# Designing an antibody Fv against ribosomal protein uL24

The starting design is a 232-residue antibody Fv that sits across strands and loops in the C-terminal part of its target, large ribosomal subunit protein uL24 from a Planctomycetaceae bacterium. All structures and outcomes here are computed predictions, untested by experiment.

Target sequence: MAIRIKVGDMVKVLAGDDREEGRVTSINHATRMVVVEGMNKVKKSVRRSQKNPRGGKLDKEMPLPISRVQFLCPSCGKGTRLGARVNADKSKVRHCKKCKWEEEISPARSN

Starting design: VH: EVHLVESGGGLVQPGRSLRLSCAASGFTFSSYWMHWVRQAPGKGLEWVSDINPQSDFIGYADSVKGRFTVSRDNAKNSLYLQMNSLRGEDTAIYYCAKGAVVTHYGSGLAMAVWGQGTTVTVSS VL: DIQMTQSPILLSASVGDRVTITCRASQSVNYFLNWYQQRTNGSPRLLIYAADRLHSGVPSRFSGSGSGTDFTLTINSLQPDDEADYYCQQSFGGDPVTFGAGTRLEIK

Predicted starting complex, target first:
Amino acid sequence: MAIRIKVGDMVKVLAGDDREEGRVTSINHATRMVVVEGMNKVKKSVRRSQKNPRGGKLDKEMPLPISRVQFLCPSCGKGTRLGARVNADKSKVRHCKKCKWEEEISPARSN
Amino acid sequence: EVHLVESGGGLVQPGRSLRLSCAASGFTFSSYWMHWVRQAPGKGLEWVSDINPQSDFIGYADSVKGRFTVSRDNAKNSLYLQMNSLRGEDTAIYYCAKGAVVTHYGSGLAMAVWGQGTTVTVSS
Amino acid sequence: DIQMTQSPILLSASVGDRVTITCRASQSVNYFLNWYQQRTNGSPRLLIYAADRLHSGVPSRFSGSGSGTDFTLTINSLQPDDEADYYCQQSFGGDPVTFGAGTRLEIK
């Protein structure tokens, strides 16, 4: 299925009883993984170099499966799955399934 | 040119029914939210109802819930408002309006084009 | 429901003036706020959408600002044809659409 979430969207990360929100910074369409700002951090060891003369562990945001996030609608404030439609004039729209919010994602085409 | 033409208004007694129609032309009707907005004599605008392109998301003002039903026929480029159990306070000009789609911030469903209105008078 | 309060109810000004009309929401509507003009015996006309975006074909002397609960419509260099009623309207998702009660702008 097509990924309807875009880079720059606010999303709600679904994890146990704790729910956290963040902005999508990257999407891998082939693996269906997303990176969310401030989420899923791991420490990555770096060796000493001219770039990192002290070395040590740095945080790195790791990808999450897209099934673990929901779009956070700016109009109703709820986590939602996005719908999509292709209109008769070939314009494409994504929309909230819980409220009236929608956004054109590609414009109408001339016949 | 986008045109919306309302019809079906008239004088009716309280408790009776009317069906308003809105004929649309000059745009792809099936792509847009449609709205009904009314204006009582000498008063401001009051949203009545809206309906999305697929008719699977519909809203009503509390003042009309249970009495009014919005529908659309995309094959006929037409929007309808069935008004049952009419009251004096339903007396108004009823406007049909076409929603807009905004590409940058998502849609707040601004009402970009309005018809001329059709007058409904509910009186004994 | 989200109540929209407009002020002033009546505004009288001269051609060339800069005028402002305010709209306050009873709770945040984010940027989901639109402005309409209605001339005597006319249908409403969209001026501003998404709080501050000028609708196509509207003169650039109209502008909007604000977010959350407090919004302003500004008309720079008032023209005779600007005599009208003005309405704000919110369409914040999940809630019914509501309009302000309107502001009548009269030209001296």

Numbering is sequential along each chain. Binder residues are marked VH or VL, and unmarked residues belong to the target.

VH Asp50 forms a salt bridge with target Lys100, while VH Trp33, VH Phe57 and VH Leu109 pack around the lysine. VH Trp33 and the VH Ser107 backbone hydrogen-bond to Glu102, and VH Val101 and VH Thr103 lie against Glu104. CDR-H1 and CDR-H2 also cover Arg85, Asn87 and Asp89. VL Phe32 rests on Pro74, Ser75 and Trp101, and the VL Gly93 backbone hydrogen-bonds to Ser75. This design is the first baseline, the running best against which each round is judged.

## Round 1: VH D50G + VL G94D

The calculation disfavors VH D50G + VL G94D, so the baseline stays. Glycine removes the carboxylate that pairs with Lys100, and the VL swap puts a charge where a glycine brushes Cys76 and Cys99. The variant cannot be placed reliably on the target. Losing the salt bridge is a plausible cause, but either swap could contribute.

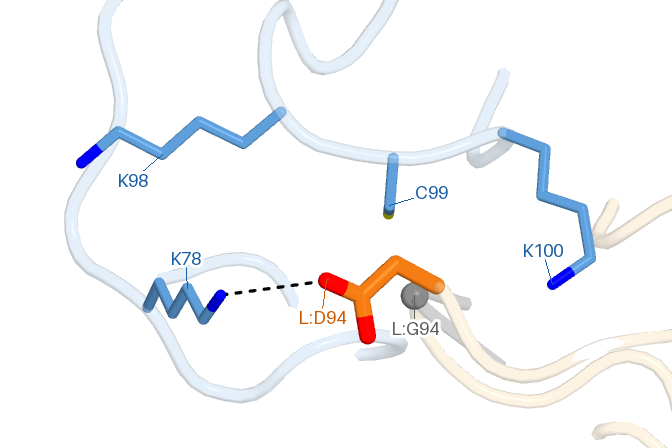
VL G94D is shown with the old residue in gray, the new one in orange, and target Lys78, Lys98, Cys99 and Lys100 in blue. Throughout, dashed lines are the polar contacts of just the one model drawn; only those that persist from model to model count as bonds in the text.

## Round 2: VH V101P + VH S107T

VH V101P + VH S107T is favored and becomes the baseline. Both positions give up contact: the proline leaves Glu104, and the threonine only grazes Glu102, without the earlier backbone hydrogen bond. However, neighboring VH Val102 now packs against Val93 and Glu104. Proline restricts the backbone, so the pair may reshape CDR-H3 to present this valine.

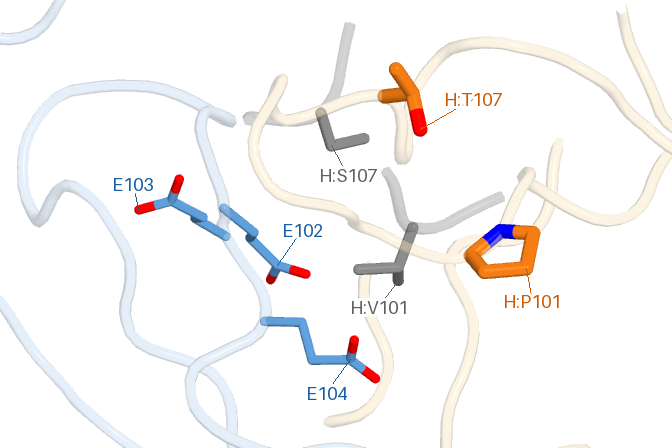
VH V101P + VH S107T appears beside target Glu102, Glu103 and Glu104.

## Round 3: VH D50M + VH G59S

VH D50M + VH G59S is strongly disfavored and is dropped. Methionine cannot balance the charge of Lys100, and serine adds bulk where VH Gly59 just reaches that lysine. No dependable pose emerges, so disruption around the lysine is only an inference.

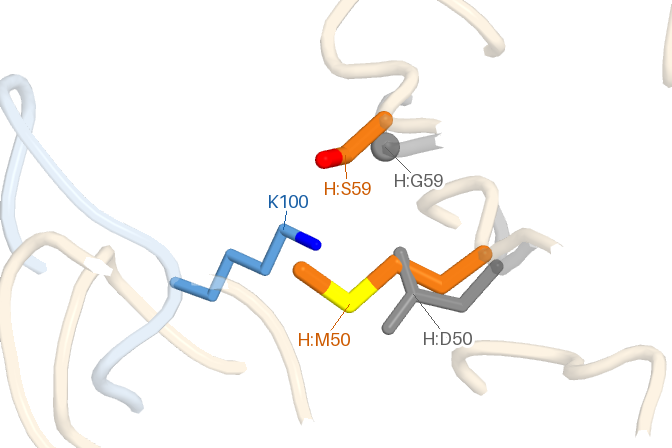
The VH D50M + VH G59S variant is laid onto the earlier pose, beside target Lys100.

## Round 4: VH Q54Y + VL G93S

The calculation heavily disfavors VH Q54Y + VL G93S, leaving the baseline unchanged. VH Gln54 only skims Arg85, whereas VL Gly93 bonds to Ser75 through its backbone. Serine may not suit a backbone shape that glycine adopts easily, or the tyrosine may be too bulky. The variant's placement is too uncertain to tell.

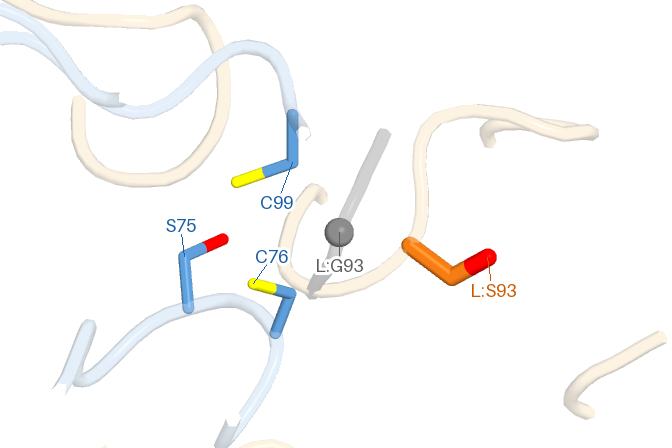
VL G93S is overlaid on the earlier pose, with target Ser75, Cys76 and Cys99.

## Round 5: VH F57V + VH G108P

VH F57V + VH G108P is favored by the calculation, and both swaps carry forward. The phenylalanine's packing on Lys98 and Cys99 gives way to a light touch of valine on Lys100. The proline packs against Glu102, where glycine has no consistent contact. That added surface and a stiffer loop may outweigh the lost ring, though neither swap is tested alone.

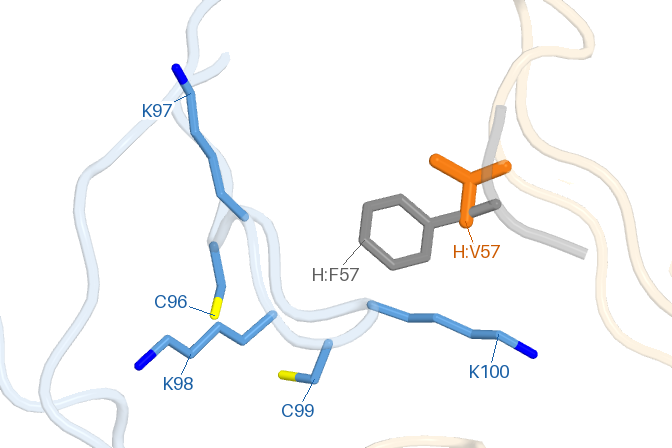
VH F57V is drawn with the target stretch from Cys96 to Lys100.

## Round 6: VH D50E + VL F32Q

VH D50E + VL F32Q is disfavored by a wide margin, and the baseline holds. Glutamate keeps the charge that pairs with Lys100 but is longer, while glutamine removes the ring lying on Pro74, Ser75 and Trp101. No convincing pose is found. Keeping the charge is not enough here, although the lost ring could be responsible.

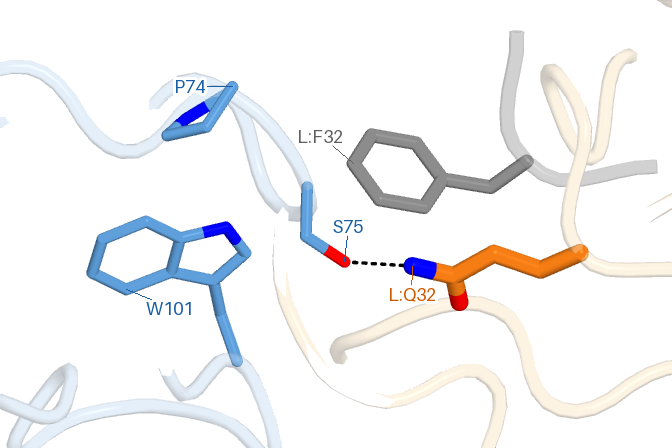
VL F32Q is shown with target Pro74, Ser75 and Trp101.

## Round 7: VH H104G + VH L109A

The calculation strongly disfavors VH H104G + VH L109A, and neither swap is kept. VH position 104 stays in marginal contact with Glu103, but alanine loses the leucine's packing on Lys100. VH Val102 also loses its backbone hydrogen bond with Glu104, and VH Pro108 comes off Glu102. A smaller side chain and a flexible glycine may together loosen CDR-H3.

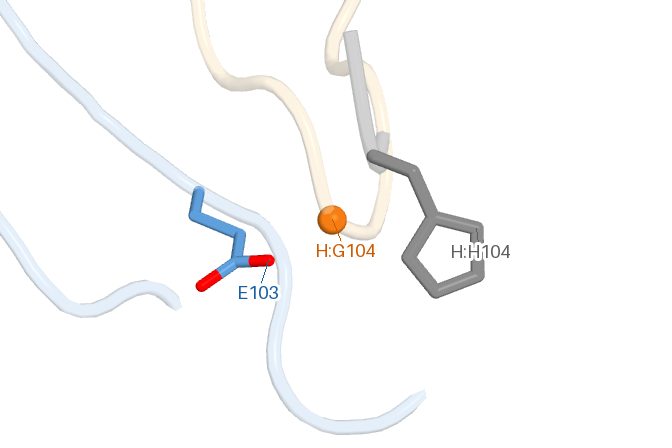
VH H104G appears next to target Glu103.

## Round 8: VH D50S + VL Y31I

VH D50S + VL Y31I is sharply disfavored and is set aside. Serine is polar but cannot form the salt bridge to Lys100, and the variant has no trustworthy pose. Since VL Tyr31 only brushes Pro74, the aspartate is the likelier loss, in line with the earlier swaps there.

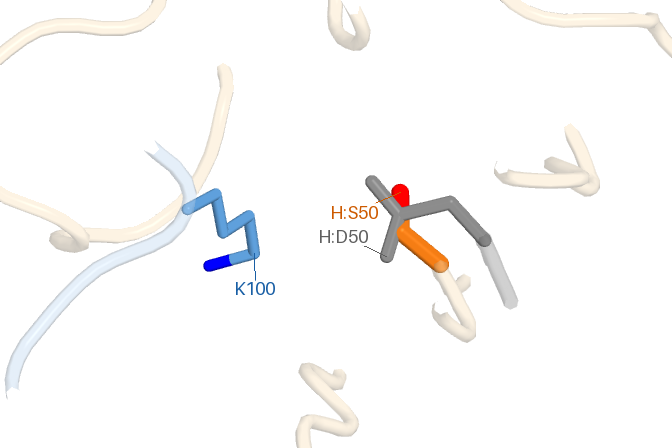
VH D50S is drawn with target Lys100.

## Round 9: VL F92L

On its own, VL F92L is disfavored, so phenylalanine stays. The ring covers Ser75 and Cys76, while leucine reaches only Ser75. The backbone-to-backbone hydrogen bond between VL Gly93 and Ser75 also disappears, suggesting that this side chain helps position CDR-L3.

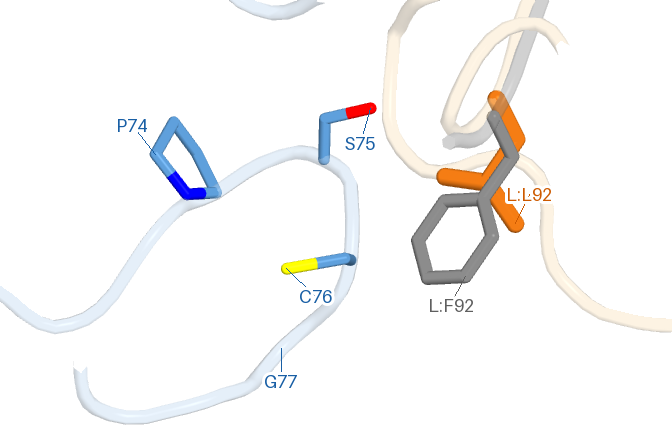
VL F92L is shown beside target Pro74, Ser75, Cys76 and Gly77.

## Round 10: VH S30G

The calculation favors VH S30G, which joins the baseline. Serine grazes Asn87 and Ala88, and glycine grazes only Ala88. The gains are nearby: VH Thr28 packs against Ala88 and Asp89, and VH Ser31 hydrogen-bonds to the Ala88 backbone. Glycine's small size or backbone freedom probably lets CDR-H1 settle against this target loop.

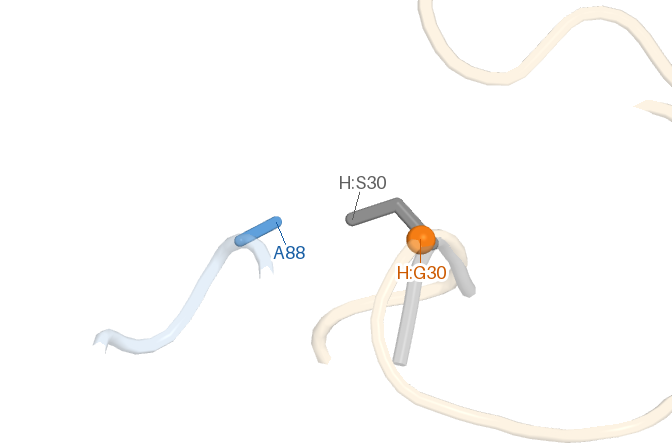
VH S30G appears with target Ala88.

## Round 11: VH S31L + VL Y31H

VH S31L + VL Y31H is strongly disfavored and is discarded. Leucine touches Asn87 and Asp89 but lacks a hydroxyl, and the serine's hydrogen bonds to Ala88 and Asp89 vanish, along with the VH Thr28 packing. Histidine loses the tyrosine's contact with Pro74. A new hydrogen bond from VH Gln54 to Arg85 apparently cannot offset losses on both chains.

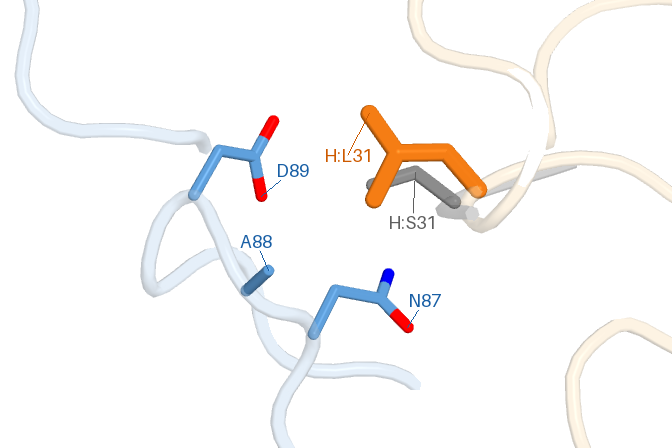
VH S31L is drawn with target Asn87, Ala88 and Asp89.

## Round 12: VH Q54D + VH H104K

VH Q54D + VH H104K comes out about level, and the baseline is retained. The new charges look complementary to Arg85 and Glu103, yet neither forms a salt bridge. Aspartate packs on Arg85 as glutamine does, and lysine, like histidine, hardly reaches Glu103. VH Val102 loses its hold on Glu104 and VL Tyr31 its packing on Pro74, so the contacts do not explain the even result.

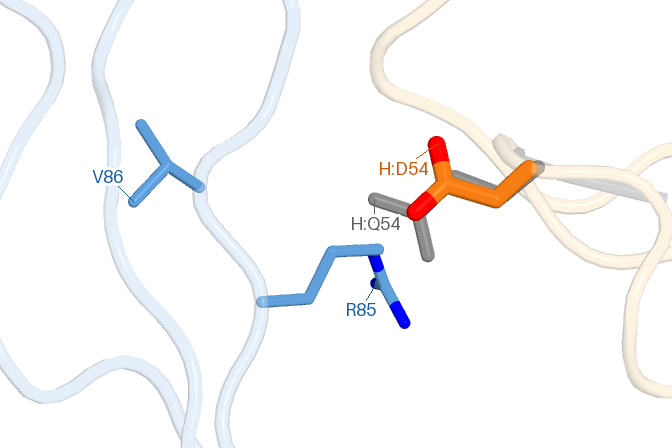
VH Q54D is shown near target Arg85 and Val86.

## Round 13: VH Y105F + VL G94D

The calculation disfavors VH Y105F + VL G94D, so neither swap carries forward. Phenylalanine loses the tyrosine's faint contact with Trp101. Aspartate lies against Cys99, without the backbone hydrogen bond that VL Gly94 makes to Lys100. Both rounds containing VL G94D are disfavored, which hints that glycine fits better, though the swap is not isolated.

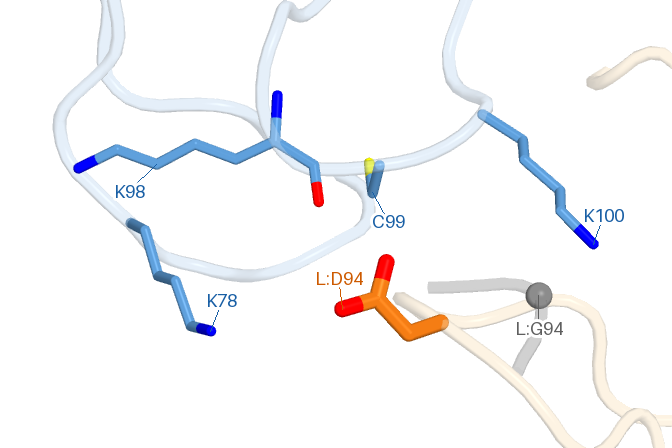
VL G94D appears among target Lys78, Lys98, Cys99 and Lys100.

## Round 14: VL F32I + VL F92I

VL F32I + VL F92I is disfavored, and both rings remain. VL Ile32 loses Pro74 and Trp101 and scarcely meets Ser75, while VL Ile92 keeps Ser75 but loses Cys76. The backbone pairing of VL Gly93 with Ser75 goes too, as does VH Asp50's packing on Lys100. Branched hydrophobic side chains seem unable to cover this surface as the flat rings do.

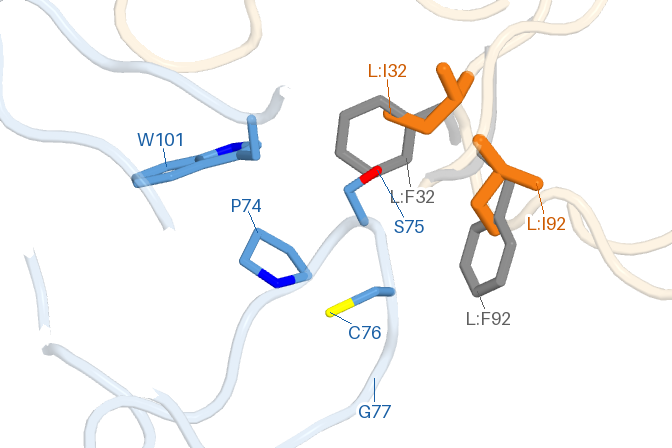
VL F32I + VL F92I is drawn with target Pro74 through Gly77 and Trp101.

## Round 15: VL F92S

VL F92S is neither clearly favored nor disfavored, so the baseline stands. The ring's packing on Ser75 and Cys76 gives way to a backbone hydrogen bond to Ser75. VL Gly93 loses its backbone pairing with Ser75, and Lys100 loses the VL Gly94 hydrogen bond and VH Asp50 packing. A new salt bridge from VL Asp95 to Lys100, not gained with leucine or isoleucine, may compensate.

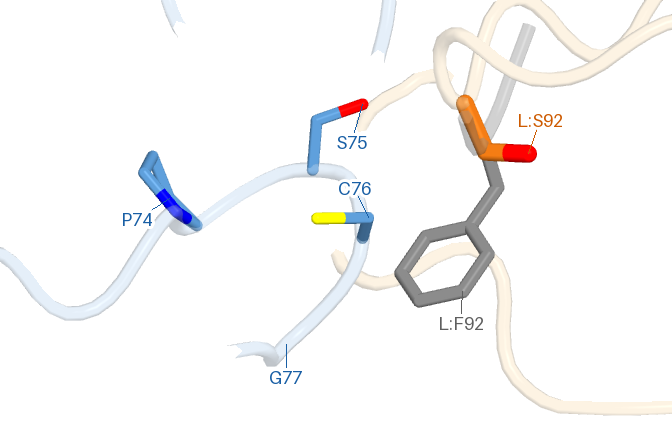
VL F92S appears beside target Pro74, Ser75, Cys76 and Gly77.

## Round 16: VH G106R

VH G106R is disfavored by the calculation and is not kept. Glycine lightly touches Trp101 and Glu102, while arginine only skims Glu102 and forms no salt bridge. VH Thr103 gains packing on Glu104, so the contacts offer little explanation. The loop may need glycine's flexibility.

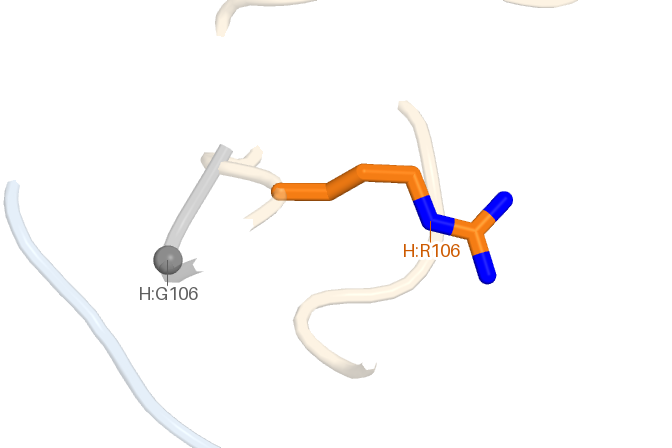
VH G106R is shown with the old binder laid onto the new pose and no target residue near enough to draw.

## The best design and what the target wants

The best design comes from round 10 and carries VH S30G + VH F57V + VH V101P + VH S107T + VH G108P. The calculation strongly favors it over the start, and its predicted interface is moderately confident.

Final design: VH: EVHLVESGGGLVQPGRSLRLSCAASGFTFGSYWMHWVRQAPGKGLEWVSDINPQSDVIGYADSVKGRFTVSRDNAKNSLYLQMNSLRGEDTAIYYCAKGAPVTHYGTPLAMAVWGQGTTVTVSS VL: DIQMTQSPILLSASVGDRVTITCRASQSVNYFLNWYQQRTNGSPRLLIYAADRLHSGVPSRFSGSGSGTDFTLTINSLQPDDEADYYCQQSFGGDPVTFGAGTRLEIK

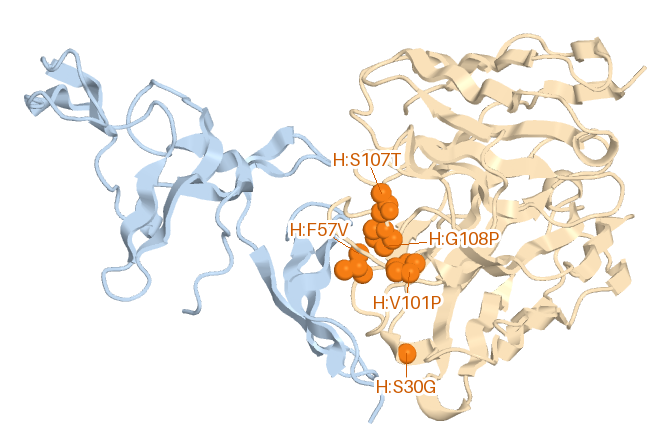
The whole complex shows the target in pale blue, the binder in pale orange and the changed side chains as orange spheres.

The predictions favor enclosing target Lys100 with a short acid at VH Asp50, hydrophobic side chains at VH Trp33, VH Val57 and VH Leu109, and the VL Gly94 backbone. Every replacement of VH Asp50 is disfavored, although each comes with another swap.

Along Glu102 to Glu104, they favor a proline-containing CDR-H3 in which VH Val102 packs and pairs with the strand's backbone. At Asn87 to Asp89, they favor glycine at VH position 30 beside the small, hydrogen-bonding VH Ser31. Around Pro74, Ser75 and Trp101, the preferred arrangement keeps the aromatic VL Phe32 and the backbone bonds of VL Gly93. VL position 92 does about equally well with phenylalanine or serine, and less well with leucine.

The predictions argue against trimming VH Leu109 or replacing the CDR-L3 glycines, on the evidence of paired swaps, and against arginine at VH position 106. Simply placing an opposite charge near Arg85, Glu102 or Glu103 brings no computed gain in these rounds.